The target was a YlbF family regulator from Gemmatimonadota, or possibly one domain of it. Its binding site was almost entirely helical and mixed hydrophobic side chains with charged ones.

Target sequence: MIEEKAQELGRLIGQSPEYQTLRRAEKTLQEDAETRGRLEKIDQLAHLIEEQVAARKVPEEATVLAYESAVRDLEVSPQGQAYVVARANYEKLMARVNQEMTAGIDRGSTSSIITLA

Starting nanobody, numbered sequentially: EVQLQASGGGLVQAGGSLRLSCAASGRTSSIYTTAWFRQAPGKEREFVTAISGSGLFISYTDSVKGRFTISRDNAKNTVYLEMNSLKPEDTAVYYCATVPAKSVSRIEDEAGYQYWGQGTQVTVSS

Here is the predicted structure of the unmutated complex.
């Protein structure tokens, strides 16, 4: 059945190194105290910019630069780097999965007895 | 100040692919958080995906995860949406929107996006 095969695929994806590495990197972002502090600072600065935009003001340049600096600080950190790499690898896996599913659909539609209308 | 031009829409059969572009021009000197929203006929506009200016934060609505990929080319001030395995339910006008910064918790909230493109039509036939 289609549902049974889909669950089997989900189990294989869940067991993959790509998925497990991504889950570990996400957990580290949430649990590491220094990383949480960086995320909180990023969120506080984003909130200030959002308030200025909601008030139809041009956001202060100093605030925008501080936001960009805070994001860069997280991005270059070991935890940020690990997350970016893990996400990219997982996205590549999922792109391959979708490519194979699309190819399988195409093969089924050209060799199937189902009427195409 | 900032102008967004969404393009790349069209008519495609179910299972097909399209690549949308959101090109920014005007007074942008830095990396902006950019999102795609879509509005199907008779429905409310809904969040599809967003990417932060650095690319560090990416979010997808559940119905497109694994099928759509957002990316950016900062040298061209352009954000892309690669849409694969398209379904009739993806039929909508797709809008890109941008703002200097957006919190992750509110990244899906359209009210906080400052600049909007005119939209590009995506039609997926069965």
């Amino acid at each position: 059945m289609i549902e049974e095969k889909a669950q089997e695929l989900g189990r294989l994806i869940g067991q993959s190194p790509e998925y497990q590495t991504l889950r570990r990197a996400e957990k580290t972002l949430q649990e590491d105290a220094e990383t949480r502090g960086r995320l909180e600072k990023i969120d506080q600065l984003a909130h200030l910019i959002e308030e200025q935009v909601a008030a139809r003001k041009v956001p202060e340049e100093a605030t925008v630069l501080a936001y960009e600096s805070a994001v860069r600080d997280l991005e270059v950190s070991p935890q940020g780097q690990a997350y970016v790499v893990a996400r990219a690898n997982y996205e590549k896996l999922m792109a391959r999965v979708n490519q194979e599913m699309t190819a399988g659909i195409d093969r089924g539609s050209t060799s199937s007895i189902i009427t195409l209308a | 100040e900032v102008q967004l031009q969404a393009s790349g829409g069209g008519l495609v059969q179910a299972g097909g692919s399209l690549r949308l572009s959101c090109a920014a021009s005007g007074r942008t000197s830095s990396i902006y958080t950019t999102a795609w929203f879509r509005q199907a006929p008779g429905k409310e506009r809904e969040f599809v995906t967003a990417i932060s200016g650095s690319g560090l934060f990416i979010s997808y609505t559940d119905s497109v995860k694994g099928r759509f990929t957002i990316s950016r080319d900062n040298a061209k001030n352009t954000v892309y949406l690669e849409m694969n395995s398209l379904k009739p339910e993806d039929t909508a006008v797709y809008y890109c929107a941008t703002v200097p910064a957006k919190s992750v918790s509110r990244i899906e909230d359209e009210a906080g996006y400052q600049y909007w493109g005119q939209g590009t039509q995506v039609t997926v036939s069965s």

All structures and outcomes here are a structural model's predictions, unverified by experiment. Each trial made substitutions in the parent, the best nanobody up to that point, and was compared with it. Residues belong to the nanobody unless marked as the target's.

## Trial 1: S103→N and G112→S

These CDR3 substitutions lowered predicted affinity sharply. S103 had hydrogen-bonded through its backbone to target E50, while G112 had grazed target V53. The variant had no reliable pose, so neither change could be singled out, and the starting design remained the parent.

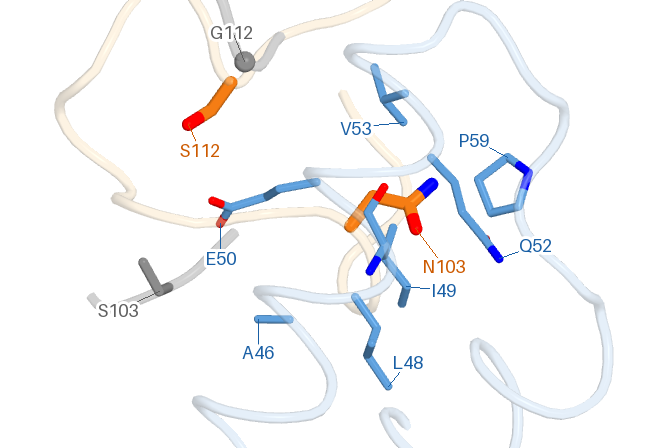
S103→N and G112→S on the parent's pose near target E50 and V53, with old side chains gray, new ones orange and target residues blue. In every panel, a dashed line is a polar contact in that particular model; the description keeps to bonds found in a majority of the models.

## Trial 2: K102→N and S103→K

With this pair, the modelled complex was much less stable. Both CDR3 residues had touched target E50, K102 by packing and S103 through its backbone. Shifting the positive charge along the loop may have spoiled that fit, although no dependable pose emerged.

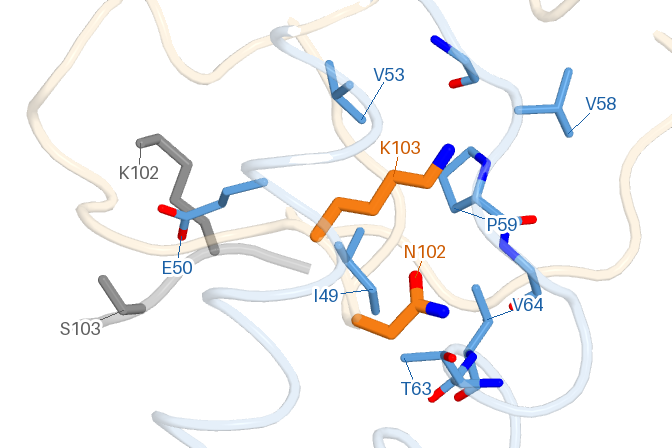
K102→N and S103→K on the parent's pose, near target I49, E50 and V53.

## Trial 3: F57→W and R106→P

Predicted target engagement fell steeply with these substitutions. F57 in CDR2 had rested against target L39, I42 and L74, and R106 in CDR3 had formed a salt bridge with target E50. Tryptophan adds bulk, while proline removes the charge and constrains the backbone; either might explain the lack of a convincing pose.

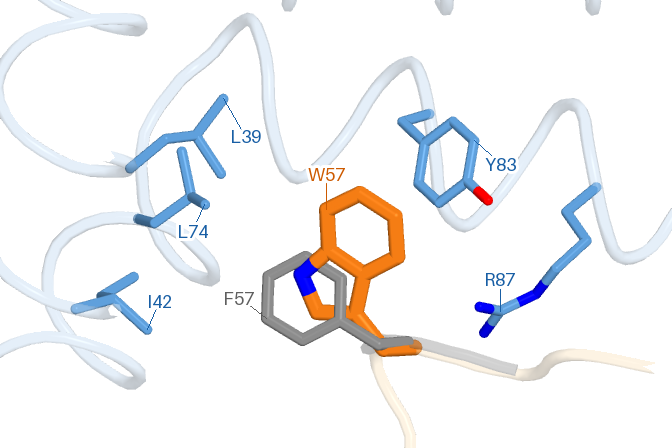
F57→W on the parent's pose, beside target L39, I42 and L74.

## Trial 4: I31→K

The computed effect of I31→K on binding was strongly unfavorable. This CDR1 isoleucine had only brushed target E68. A lysine might seem to suit a nearby glutamate, yet the variant could not be placed with confidence. The old contact did not explain so large a loss.

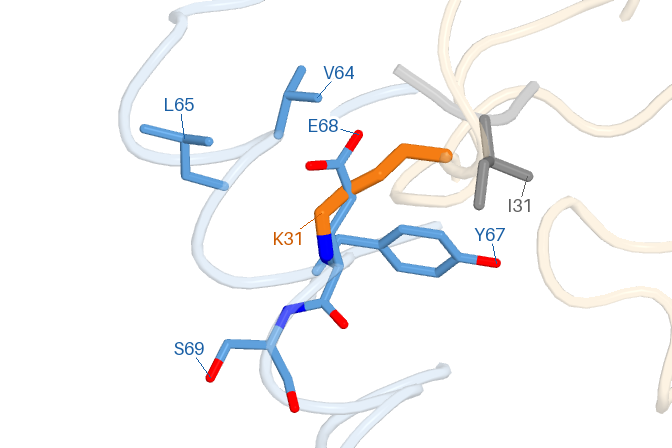
I31→K on the parent's pose, near target Y67 and E68.

## Trial 5: R106→Y

I'd call R106→Y a predicted loser for binding. Tyrosine could not replace the arginine's salt bridge to target E50, and the pose became uncertain. Because this substitution came alone, it suggested that arginine suited this acidic spot.

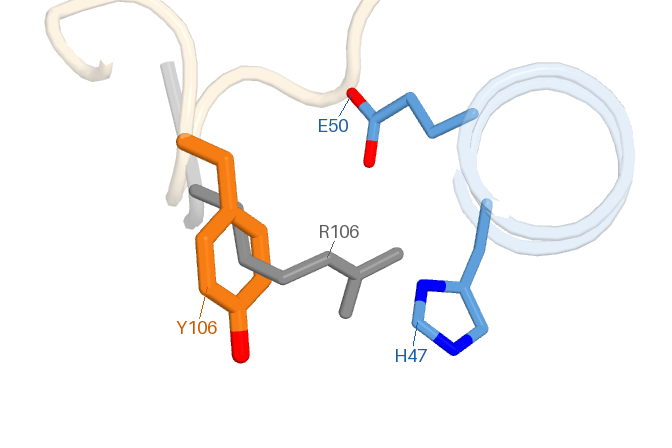
R106→Y with target H47 and E50.

## Trial 6: L56→F

L56→F appeared favorable to binding in the model, and the variant became the parent. In CDR2, leucine had packed against target L74. Phenylalanine kept that contact and the backbone hydrogen bond to target R87, and also reached target E75, G80, Y83 and V84. The larger ring probably filled a mostly hydrophobic patch more completely.

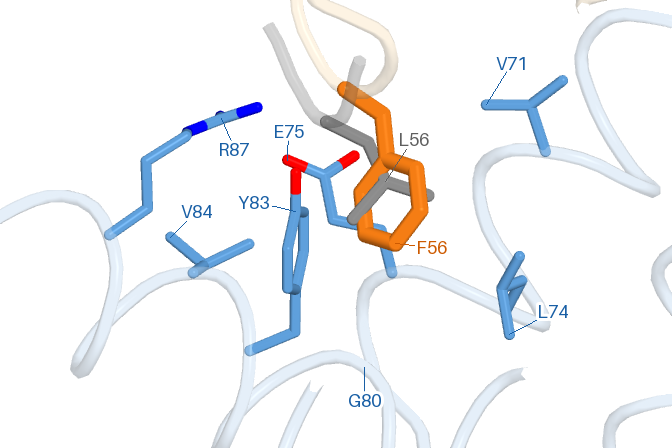
L56→F among target L74, E75, G80, Y83, V84 and R87.

## Trial 7: F56→Y, K102→E and R106→K

Together these cut predicted affinity severely, leaving no trustworthy pose. Tyrosine added a hydroxyl to the well-packed ring at 56, and glutamate brought negative charge near target E50. Lysine kept the charge at 106, but perhaps not the arginine's bonds to target H47 and E50. Any of the three could have contributed.

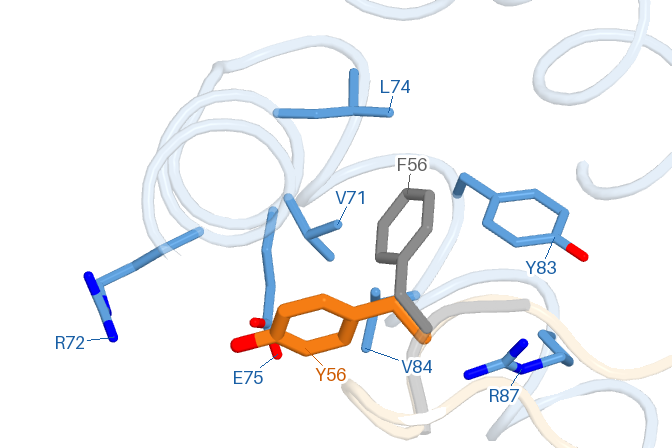
F56→Y on the parent's pose, near target L74, Y83 and V84.

## Trial 8: R27→A and R106→S

The complex was expected to be far less stable with this pair, and its pose was unresolved. R27 in CDR1 had made no consistent target contact, whereas R106 had bonded to target H47 and E50. That made the short, uncharged serine the likelier cause.

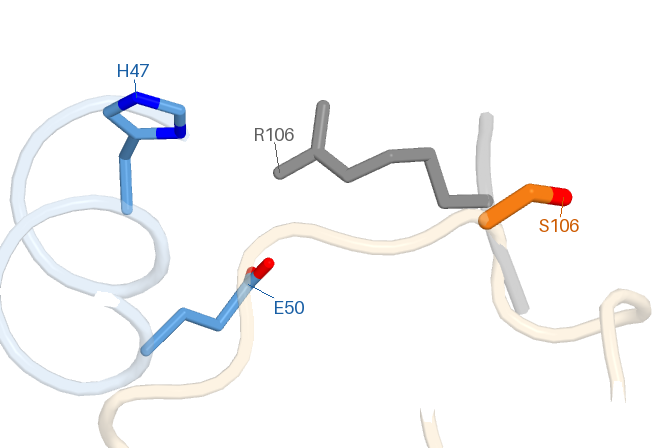
R106→S on the parent's pose, with target H47 and E50.

## Trial 9: G55→P

G55→P greatly reduced modelled engagement. The backbone of this CDR2 glycine had hydrogen-bonded to target R87, and no reliable pose survived the change. Proline's ring restricts backbone angles, so it probably disallowed the shape that the loop needed.

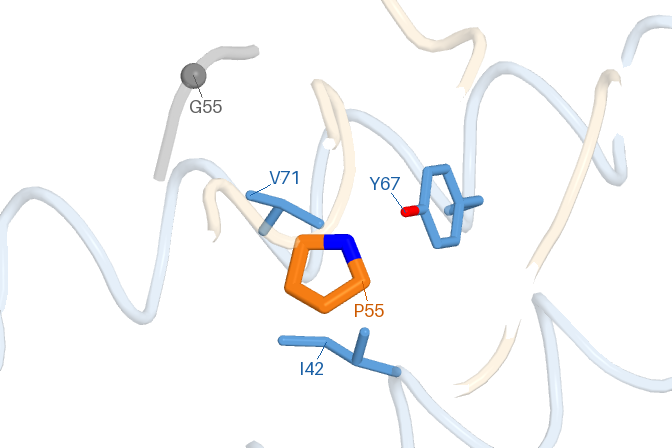
G55→P on the parent's pose, near target I42, Y67 and V71.

## Trial 10: F56→L, A101→S and R106→E

This combination had a heavily unfavorable predicted effect and gave no clear pose. It removed the ring at 56 and made position 101 in CDR3 polar, where alanine had packed against target A46, I49 and Y67. It also put a glutamate beside target E50, plausibly replacing attraction with repulsion.

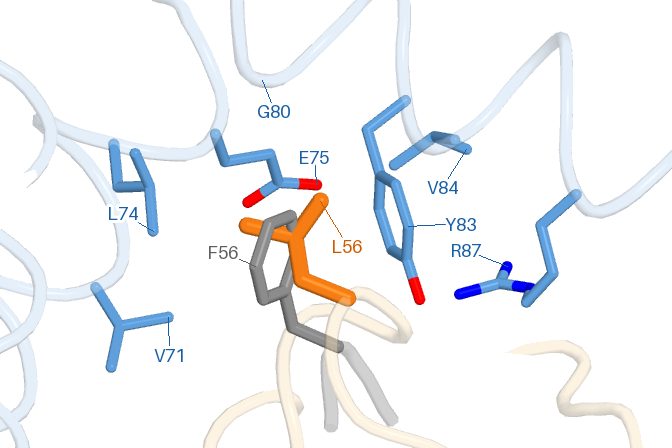
F56→L with target L74, Y83, V84 and R87.

## Trial 11: G55→N, I58→V and K102→R

I'd count this trio a computed winner for binding, and all three substitutions passed into the new parent. N55 kept the backbone bond to target R87; asparagine, like glycine, accepts backbone angles that proline cannot. V58 still packed against target R87. R102 lightly touched target A46 and E50, as lysine had, and now target Y67 too. F56 gained contact with target L29, but these small shifts did not reveal which substitution helped.

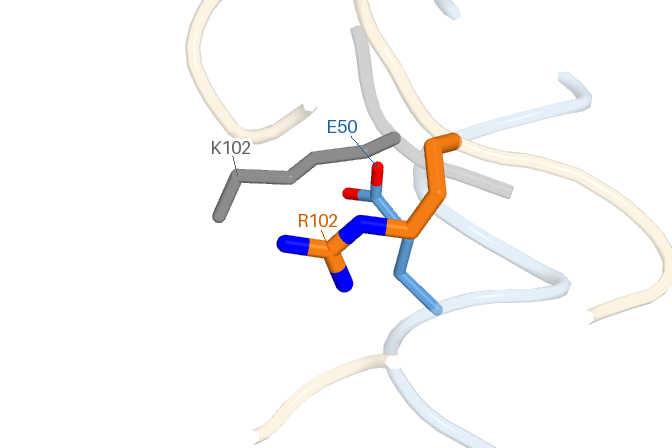
K102→R beside target E50.

## Trial 12: S30→A and S52→G

In the model, this pair seemed very unfavorable to binding. S30 in CDR1 had no lasting target contact in the parent, and S52 in CDR2 only skimmed target Y67. Those contacts did not explain why the pose became uncertain, though the two hydroxyls may have supported the loops themselves.

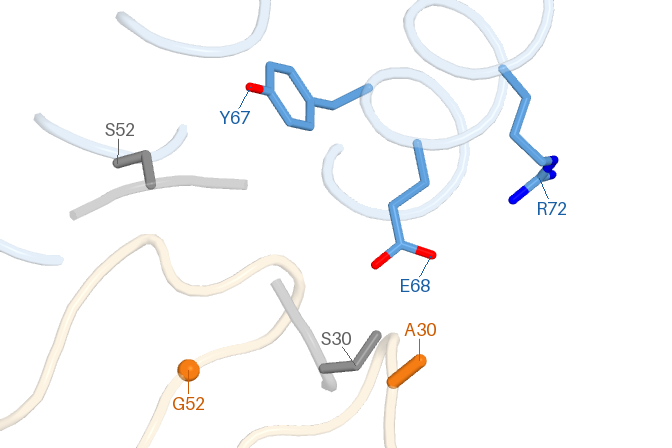
S30→A and S52→G with target Y67, E68 and R72.

## Trial 13: S30→G and V99→P

These substitutions caused a large drop in predicted affinity, with no credible pose. S30 had not steadily touched the target, but V99 in CDR3 had packed against target V53. Glycine may have loosened CDR1, or a proline just before P100 may have distorted CDR3.

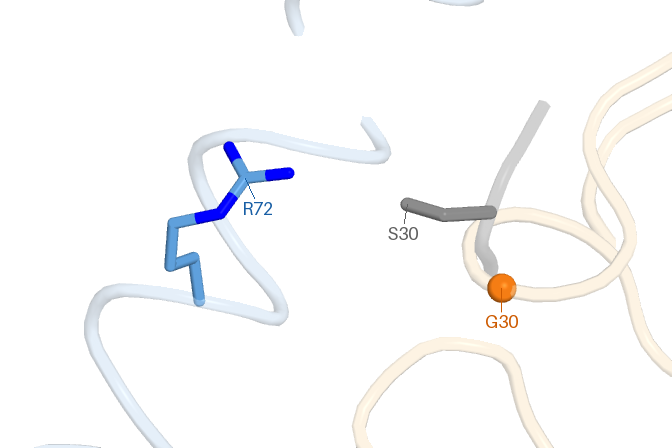
S30→G on the parent's pose, near target R72.

## Trial 14: F56→L and A101→S

With these two, the modelled complex was about as stable as before, and the parent was retained. L56 lost the ring's contacts with target L29, G80, Y83 and V84 but touched target V71. S101 kept alanine's packing and added a hydrogen bond to the backbone of target A46. Elsewhere, framework Y60 gained a hydrogen bond to target E91, while R106 lost its salt bridge.

Gains and losses may have cancelled. The contrast with trial 10 pointed to R106→E as the harmful change there, although the parents differed.

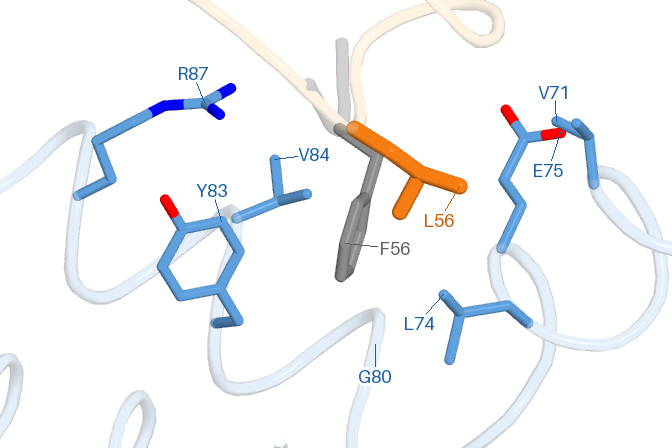
F56→L with target V71, L74, E75 and R87.

## Trial 15: A101→P and R102→K

Predicted engagement improved with this pair, which was carried forward. P101 packed against target I49 and Y67, giving up alanine's contact with target A46. The restored K102 packed against target E50 and formed a salt bridge, where arginine had made only glancing contact.

Y60 bonded to target E91, P100 reached target P59 and R106 packed against target E50, while S103's hydrogen bond weakened. Proline may have stiffened CDR3 in a useful shape, but neither substitution was tested alone.

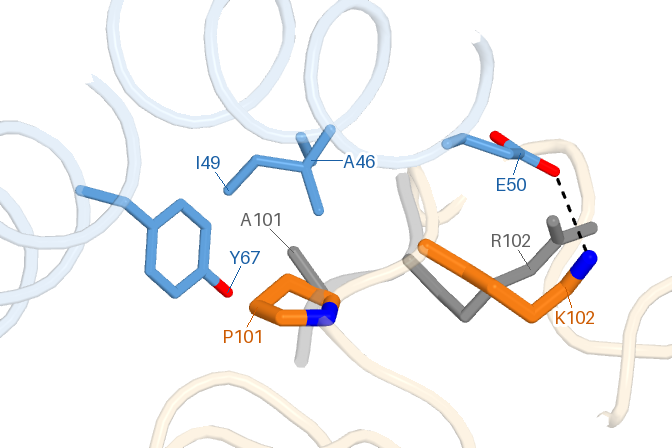
A101→P and R102→K with target A46, I49, E50 and Y67.

## Trial 16: S29→D, G53→R and P101→G

The computed effect of these three was deeply unfavorable, and no firm pose was found. S29 in CDR1 had lacked a stable contact. G53 in CDR2 had lain close to target Y67, V71 and E75, where arginine may not have fitted. Glycine at 101 removed both proline's rigidity and the ring that had met target I49 and Y67.

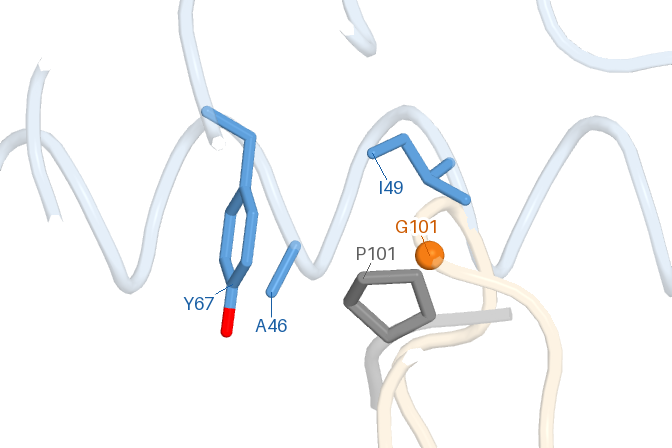
P101→G on the parent's pose, with target A46, I49 and Y67.

## Trial 17: I31→N and K102→V

I'd rate this pair a heavy loser for predicted binding. N31 kept isoleucine's packing against target Y67 and E68, and both it and S29 gained hydrogen bonds to target E68. V102 still touched target E50 but could not form a salt bridge. The new bonds apparently failed to offset losing that charge, the hydrophobic isoleucine, or both.

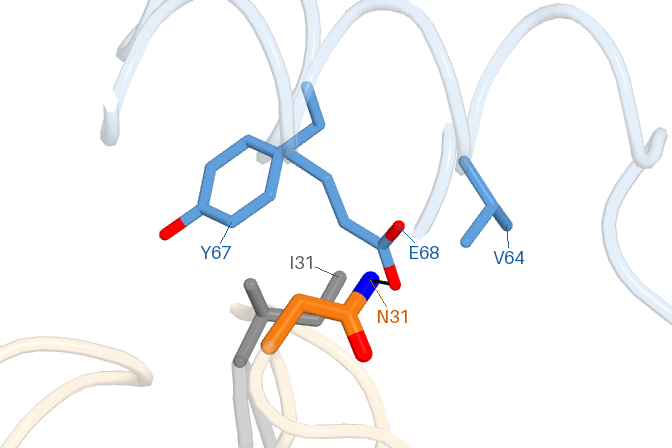
I31→N with target V64, Y67 and E68.

## Trial 18: I31→F and S103→F

These substitutions looked highly unfavorable to modelled binding, and the nanobody adopted a different pose. Position 31 moved from target Y67 and E68 to target P59 and V64. Position 103 left target E50 for target E91 and K92. One or both rings may have been too bulky for the original arrangement.

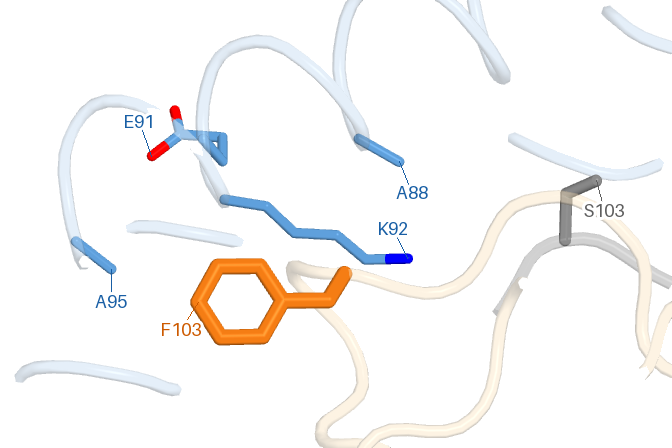
S103→F near target E91 and K92, with the parent laid onto the variant's pose.

## The resulting design

The best design came from trial 15. It carried G55→N, L56→F, I58→V and A101→P, and was predicted to bind far better than the starting nanobody, with a confidently modelled interface.

Final sequence: EVQLQASGGGLVQAGGSLRLSCAASGRTSSIYTTAWFRQAPGKEREFVTAISGSNFFVSYTDSVKGRFTISRDNAKNTVYLEMNSLKPEDTAVYYCATVPPKSVSRIEDEAGYQYWGQGTQVTVSS

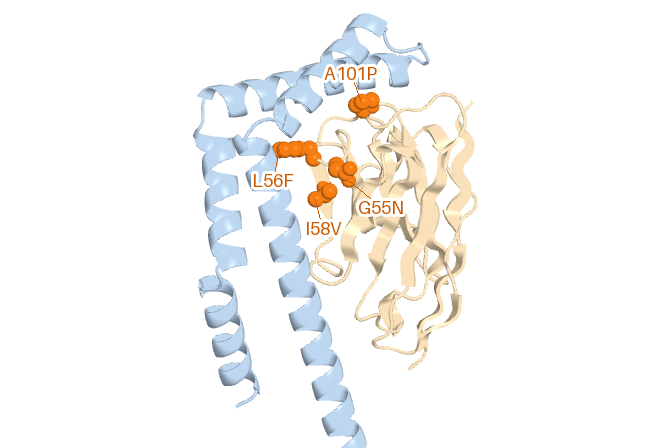
The final complex, with the target pale blue, the nanobody pale orange and side chains that differ from the start as orange spheres.

## What this target wants

In CDR2, the predictions favored phenylalanine at 56, covering target L29, L74, G80, Y83 and V84. This was the only gain traced to one substitution, although leucine held level alongside S101. F57 covered target L39 and I42, S54 bonded to target E75, and target R87 met V58 and the backbones of 55 and 56.

In CDR3, they favored compact side chains at 100 and 101 against target I49, V53, P59 and Y67. Positive charge from K102 and R106 suited target E50, which also met the backbone of S103. I31 against target Y67 and E68, and framework contacts with target E91 and N98, completed the interface.

The predictions argued against proline at 55, lysine at 31 and replacing R106. More tentatively, since the changes came in combination, they disfavored acidic residues facing target E50, uncharged residues at 102 and larger side chains at 103.